A binder for this site on a hemerythrin-like domain-containing protein from Legionella faced a chemically mixed surface, where aromatic rings, small residues and charges of both signs lay side by side across helices and loops. Complementing it meant covering nonpolar surface while accommodating the polar groups around it. All structures were models, and the direction of each change in binding was computed, with no measurement to confirm it.

Target sequence: MSIYTFIKKDHRNVEELLAKIEKLEYDQIELRNDLFNKLQAKILVHSKAEEKIFYSPLQRFSLTEEEIKHAKEEHAKVEHMLERLSDSSLNGAGWFHLFTTMAATIRHHIREEESQIFEDAEVELSSEKAQEMEIAMKNEERKIEHNIHPHMR

Starting sequence of the 72-residue minibinder: SFQRAASILEQRFERAVAGGDLDPDVLEPLLAAVGAVIEALVADTSNGDPAVRADVDRRLDILHYRIYRLLQ

Structure prediction before any mutation:
């Protein structure tokens, strides 16, 4: 399995959680919070591991440097929106408006990453390096998961 | 009154749903109308019954949520 397949698998899991939350009725608050906690944990683990293992090496190439800079900025925007969505003062329609804004940002990021960024990364990275990165990415995610307990449950 | 405004908007939404016409051209004006009543309620400084205000606020928030979700 390559780094590209691994990242795509994470993205499908994130997209599934987004879709589940978007289908909820107004009063399904307990389920919403449970799904949101899973989504937040998955995004933060994925983004941190991805920046360390996949983005950092790519940032050193002129072909990918600017694309990676923009991708990191999108990660930061999503992290900010996750913090706002975790705030207990935001509920109901207001919460859902912010959630759909974040979901659109995430889907846009995924589309750009799986198309242009992956295409350019394949120019710079050998298939052997991509396999090494997959292993490193998997290990880094496990490390972050053990260090970050979901205390928000 | 705010109670009457909420009831009128709820009836309009129920009629749109019952008619099966969930087109953005129908739903967007309805969402805007709901938003306008919410803004008016927030701006209202009268000392009305808090329970009545809370009920109207919750009804409008539910309605806003349901319309917005259909537009997504």

The starting design met the target through its third helix. Binder Asp61, Ile62 and Tyr65 gathered around target Tyr26, while binder His64 and Tyr68 lay against the target helix bearing Ala93, Phe96, His97 and Thr100. Binder Arg69 formed a salt bridge with target Glu25. Each design below carried a single replacement in the binder and was compared with the current lead, initially the starting sequence.

The replacement p.Ile62Thr was far inferior by the score. Ile62, in the third helix, had packed against target Tyr26, whereas the threonine design yielded no reliable binding pose. Threonine keeps the branched shape but is smaller and more polar, so it probably made a poorer partner for the aromatic ring.

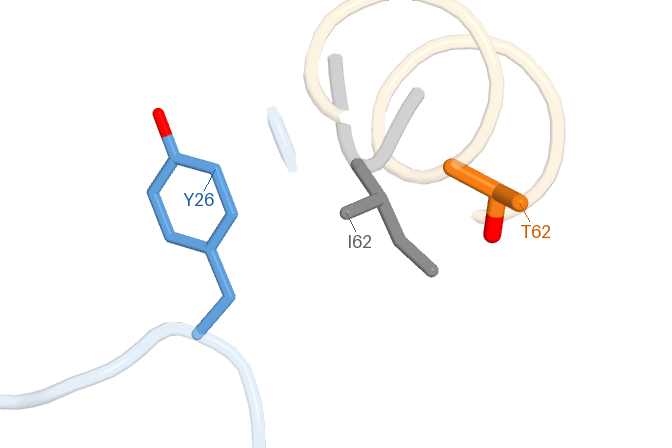
The p.Ile62Thr replacement beside target Tyr26, with the old side chain in gray, the new one in orange and target residues in blue. These views use one predicted model apiece and draw its polar contacts as dashes; the description keeps to bonds found in a majority of the models.

For p.His64Leu, also in the third helix, the predicted effect was positive, and this design became the current lead. Histidine had contacted target Ala93 and His97 and hydrogen-bonded to the latter, while leucine kept only the Ala93 contact. Binder Tyr68 left target Thr100 and gained contact with Ala93, and binder Gln72 reached target Glu22. A nonpolar side chain that favors helices may have suited this position well enough to outweigh the lost hydrogen bonds.

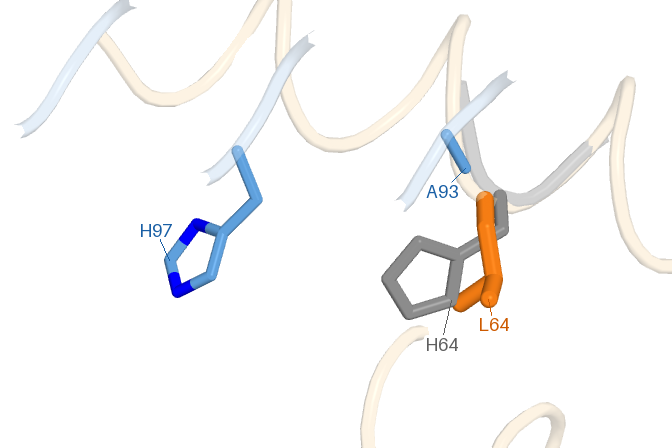
The p.His64Leu replacement with target Ala93 and His97.

Reversing a charge near the end of that helix, p.Arg69Glu was predicted to diminish binding sharply. Arginine had paired with target Glu25 and rested against Phe96, but with glutamate the binder could not be placed with confidence. The likely cause was the exchange of an attraction for a repulsion between carboxylates.

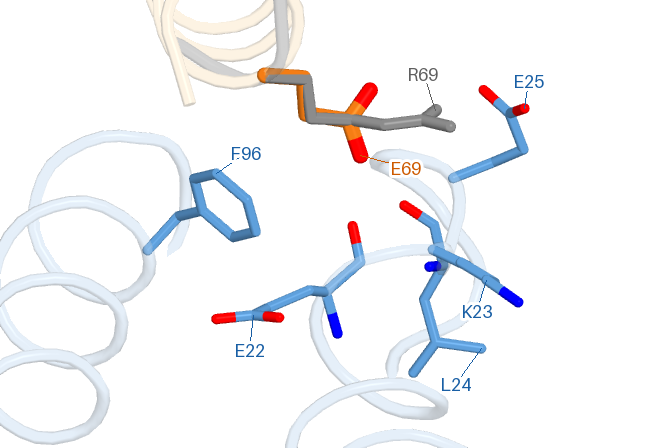
The p.Arg69Glu variant overlaid on the earlier pose, with target Glu22, Lys23, Leu24, Glu25 and Phe96.

The predicted effect of p.Ile62Ala was strongly negative. Alanine still touched target Tyr26, and binder Tyr65 gained contact with target Gly92, so the contacts alone did not explain the loss. Together with the threonine result, it suggested that position 62 needed nonpolar bulk, whether to cover the ring or to support the binder's own fold.

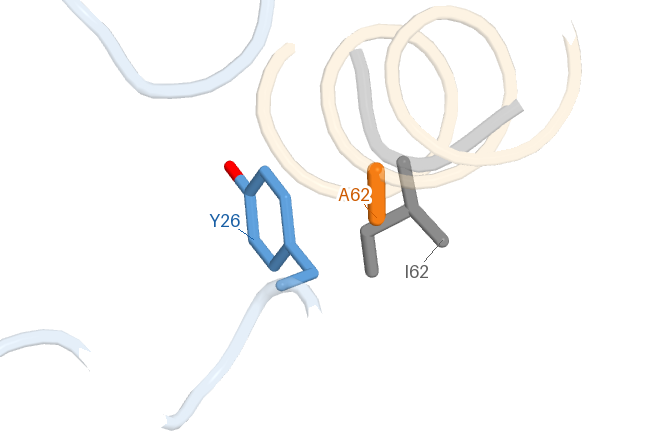
The p.Ile62Ala replacement next to target Tyr26.

One helical turn earlier, p.Arg58Asp scored as markedly inferior. Arginine had only grazed target Tyr26, and aspartate made no lasting contact. The pose shifted, and binder Asp61 lost its hydrogen bonds to target Tyr26 and the Ala93 backbone, while binder Leu64 left Ala93. New contacts from binder Ile38, Glu39 and Leu64 to target His97 did not compensate. Placing another acid near binder Asp57 and Asp61 may have unsettled this stretch of helix.

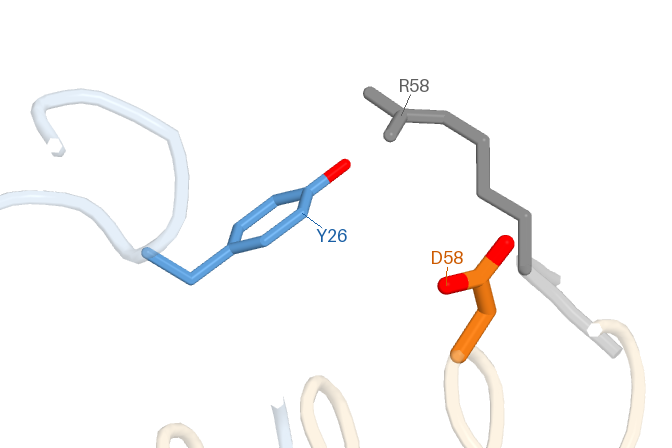
The p.Arg58Asp replacement near target Tyr26.

With p.Asp61Gly, predicted binding was boosted, and the design took over as the current lead. Aspartate, in the third helix, had hydrogen-bonded to target Tyr26 and the Ala93 backbone, whereas glycine only brushed those residues. The binder settled into a different pose in which Leu64, Tyr65 and Tyr68 left target Ala93. Its second helix engaged instead, with Ile38 against target Ala93 and His97, and Glu39 hydrogen-bonded to His97. Removing the side chain may have allowed a closer fit or avoided the cost of burying a charge. Similar His97 contacts had appeared with p.Arg58Asp, so they were not sufficient to explain the gain.

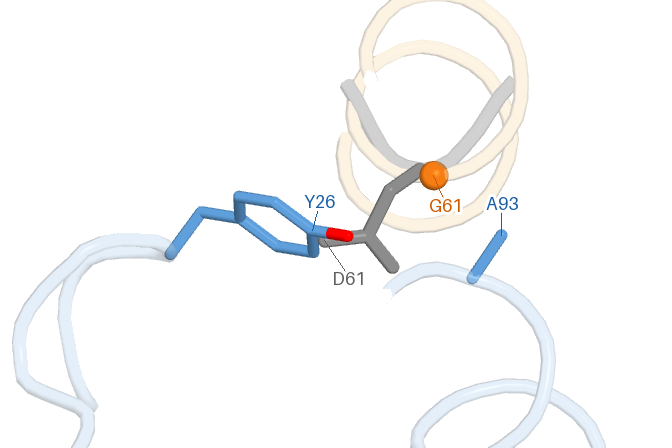
The p.Asp61Gly replacement with target Tyr26 and Ala93, showing the old binder overlaid on the new pose.

In the second helix, p.Gly35Leu had a large negative predicted effect. The backbone of Gly35 had formed a hydrogen bond with target His97, and the leucine design gave no dependable pose. Glycine lets a neighboring ring come close to a helix backbone, and leucine probably obstructed that approach.

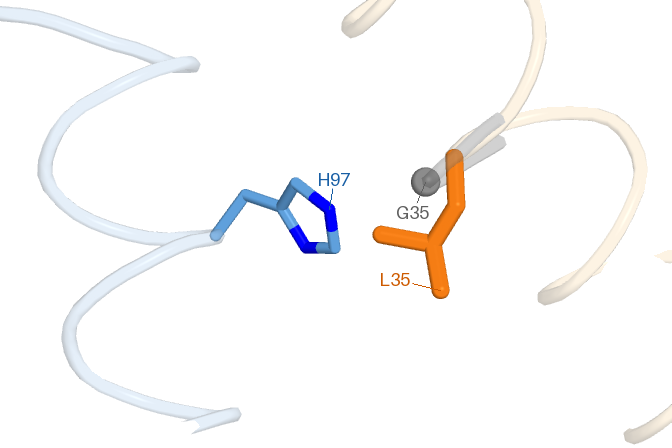
The p.Gly35Leu replacement beside target His97.

The replacement p.Ala6Val left the score essentially unchanged, and the current lead was kept. Neither residue at this first-helix position made sustained contact with the target, consistent with a modest increase in size being tolerated away from the interface.

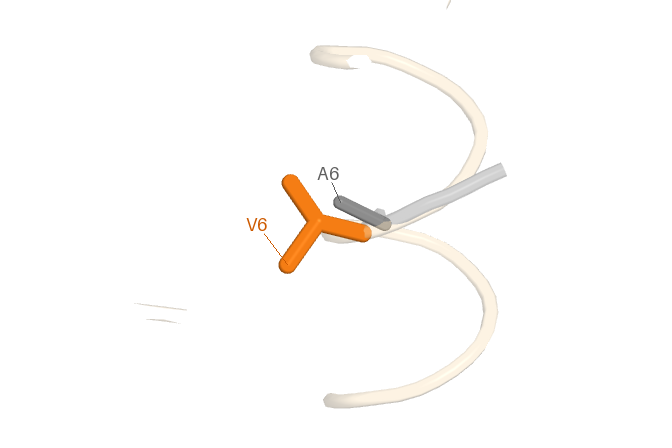
The p.Ala6Val replacement, with no target residue close enough to be drawn.

The predicted effect of p.Arg69Lys was neutral. In the pose of the current lead, arginine made only glancing contact with target Glu22, Lys23 and Leu24, and lysine did the same. Both offer a positive charge on a long, flexible chain, and the guanidinium group appeared dispensable in this setting.

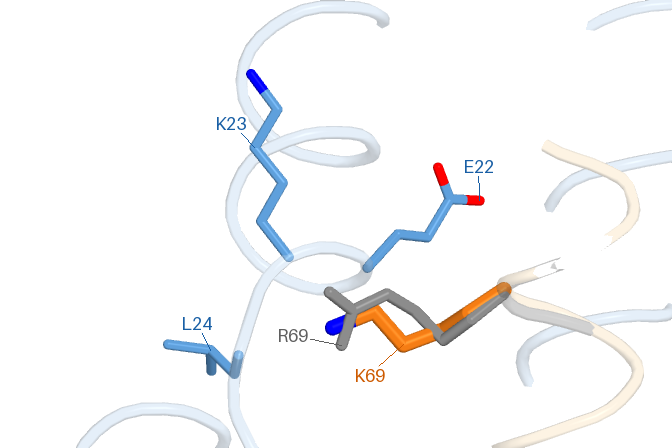
The p.Arg69Lys replacement with target Glu22, Lys23 and Leu24.

Made this time in the lead carrying Gly61, p.Arg69Glu was again far inferior by the score. Arginine's light contacts with target residues 22 to 24 gave way to no persistent contact at all. The loss of such marginal contacts seemed too small to account for the outcome. Since lysine was tolerated, the more plausible reason was charge, which could act at a distance on target Glu22 and Glu25.

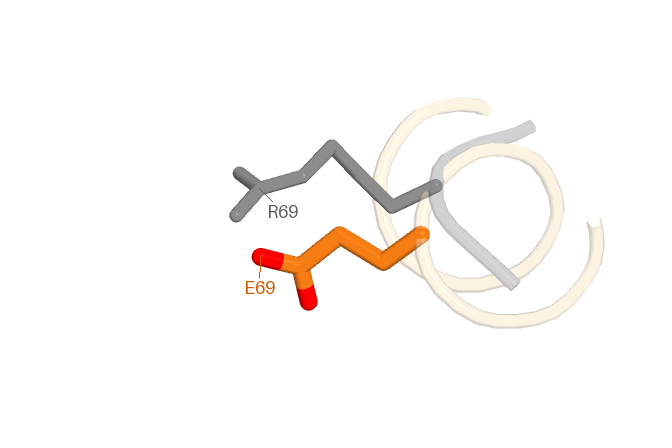
The p.Arg69Glu replacement, with the old binder overlaid on the new pose and no target residue near enough to be drawn.

The design with p.Leu64Val was predicted to have diminished binding. Leucine now spanned target Phe96 and His97, but valine reached only Phe96. Its shorter side chain probably covered less of this aromatic surface, and branching next to the backbone is also less favorable in a helix.

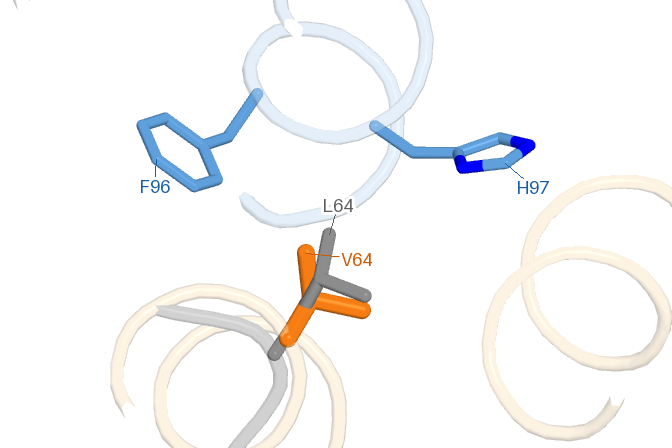
The p.Leu64Val replacement with target Phe96 and His97.

At the neighboring position, p.Tyr65Arg was superior by the score and was carried forward as the current lead. Arginine preserved tyrosine's hydrogen bond to the backbone of target Leu24 and its packing against Glu25, Tyr26 and Phe96, although packing on Leu24 was lost. Elsewhere, binder Asp57 gained a hydrogen bond to target Tyr26, binder Arg58 settled against the same ring, and binder Arg69 bonded to the backbone of target Lys23. Arginine's long chain and flat tip can substitute for some aromatic packing, and its charge plausibly suited a loop presenting a glutamate and backbone carbonyls.

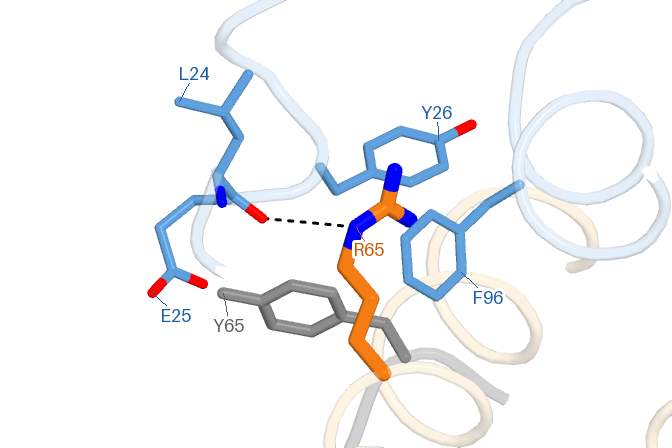
The p.Tyr65Arg replacement with target Leu24, Glu25, Tyr26 and Phe96.

Predicted binding held about steady with p.Glu39Lys, which was not retained. Glutamate in the second helix had both packed against target His97 and hydrogen-bonded to it, whereas lysine kept only the packing. Neither that bond nor the sign of the charge appeared to matter much.

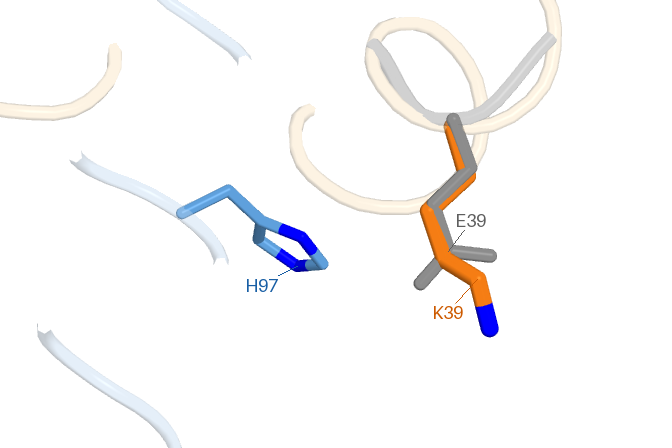
The p.Glu39Lys replacement next to target His97.

The adjacent replacement p.Ile38Leu was predicted to diminish binding substantially. Isoleucine had contacted target Ala93 and His97, and leucine retained only Ala93. Binder Glu39 also lost its hold on His97, and binder Ile62 came away from target Tyr26. Because the two side chains are isomers, shape was the likely cause, with leucine's more distant branch disturbing the seating of both helices.

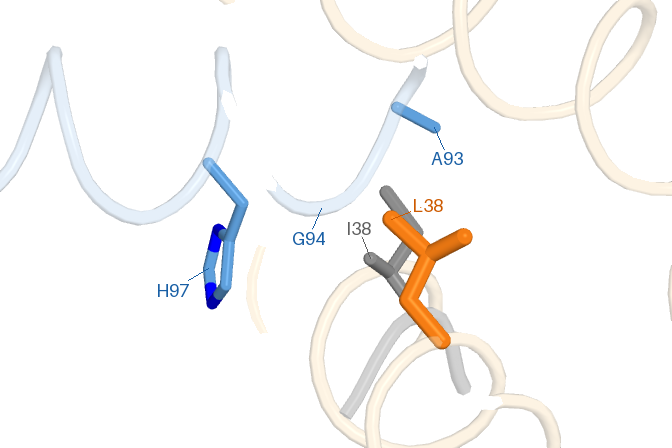
The p.Ile38Leu replacement with target Ala93, Gly94 and His97.

At the binder's C-terminus, p.Gln72Leu had no appreciable predicted effect and was set aside. Glutamine had lightly touched target Glu22 and Arg107, while leucine packed against Glu22. Nonpolar contact with a charged residue at the rim of the site seemed to offer little.

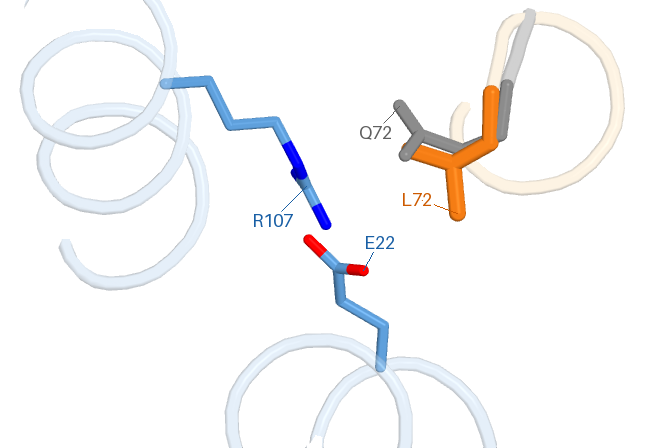
The p.Gln72Leu replacement with target Glu22 and Arg107.

By the score, p.Ile38Val was about equal to the current lead, which stayed in place. Like leucine, valine kept the contact with target Ala93 and lost the one with His97, but here the neighboring contacts survived and binder Leu64 gained contact with Ala93. Losing His97 at this position was therefore unlikely to explain the leucine result by itself. Valine and isoleucine both branch at the beta carbon, which suggested that this shape mattered more than reach.

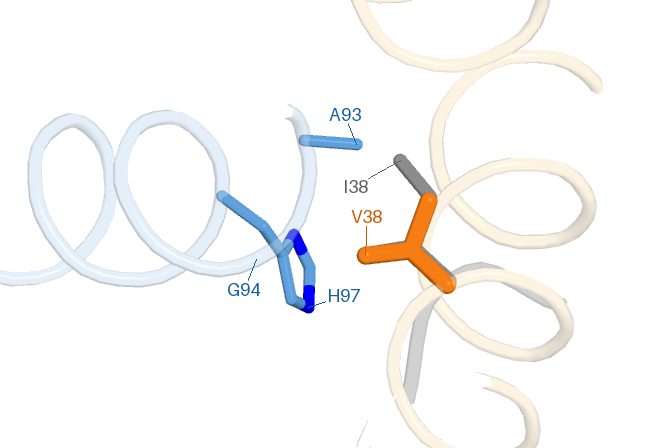
The p.Ile38Val replacement with target Ala93, Gly94 and His97.

For p.Tyr68Arg, in the third helix, the predicted effect was severely negative. Tyrosine had hydrogen-bonded to target Glu22 and packed against Glu22, Phe96 and Thr100, while arginine left the complex without a well-defined pose. The exchange that had helped at position 65 thus did not transfer. A rigid ring probably filled this space better, and a positive charge may have been unwelcome near target Arg107.

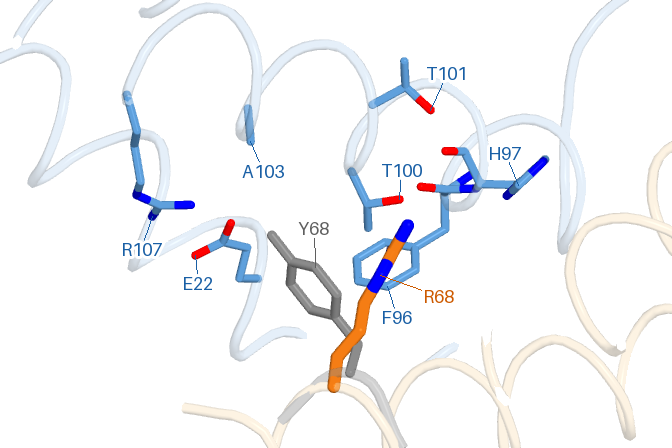
The p.Tyr68Arg variant overlaid on the earlier pose, with target residues including Glu22, Phe96, Thr100 and Arg107.

The best design overall combined p.Asp61Gly, p.His64Leu and p.Tyr65Arg. It was far superior to the starting design by the score, and its interface was predicted with confidence. In that model, binder Arg69 formed a salt bridge with target Glu25 and hydrogen bonds to the backbone of residues 22 to 24, while binder Asp57 bonded to target Tyr26 and the Ala93 backbone.

Final sequence: SFQRAASILEQRFERAVAGGDLDPDVLEPLLAAVGAVIEALVADTSNGDPAVRADVDRRLGILLRRIYRLLQ

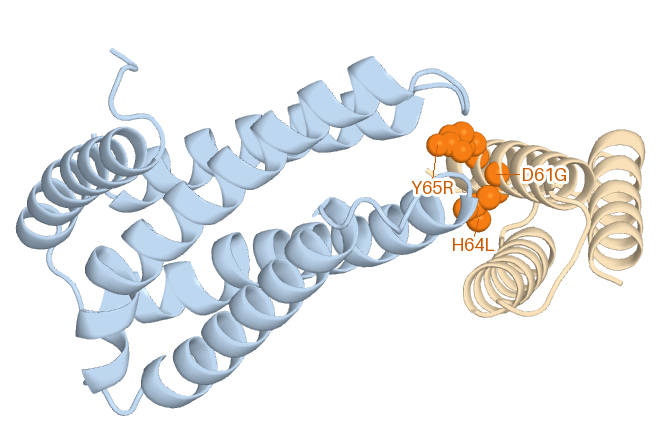
The whole final complex, with the target in pale blue, the binder in pale orange and the side chains that differ from the start as orange spheres.

Overall, the predictions favored a binder that covered the target's aromatic residues with closely fitted side chains: Ile62 against Tyr26, Leu64 across Phe96 and His97, and Tyr68 against Phe96 and Thr100. Toward the target loop bearing Glu25 they favored positive charge, with arginine at binder position 65 and arginine or lysine at 69. Near target Ala93 and His97 they favored glycine at binder positions 35 and 61 and a beta-branched isoleucine or valine at 38. Binder positions 6, 39 and 72 tolerated the replacements tried. The changes to avoid, by these predictions, were an acid at 58 or 69, a smaller side chain at 62 or 64, leucine at 35 or 38, and arginine in place of the ring at 68.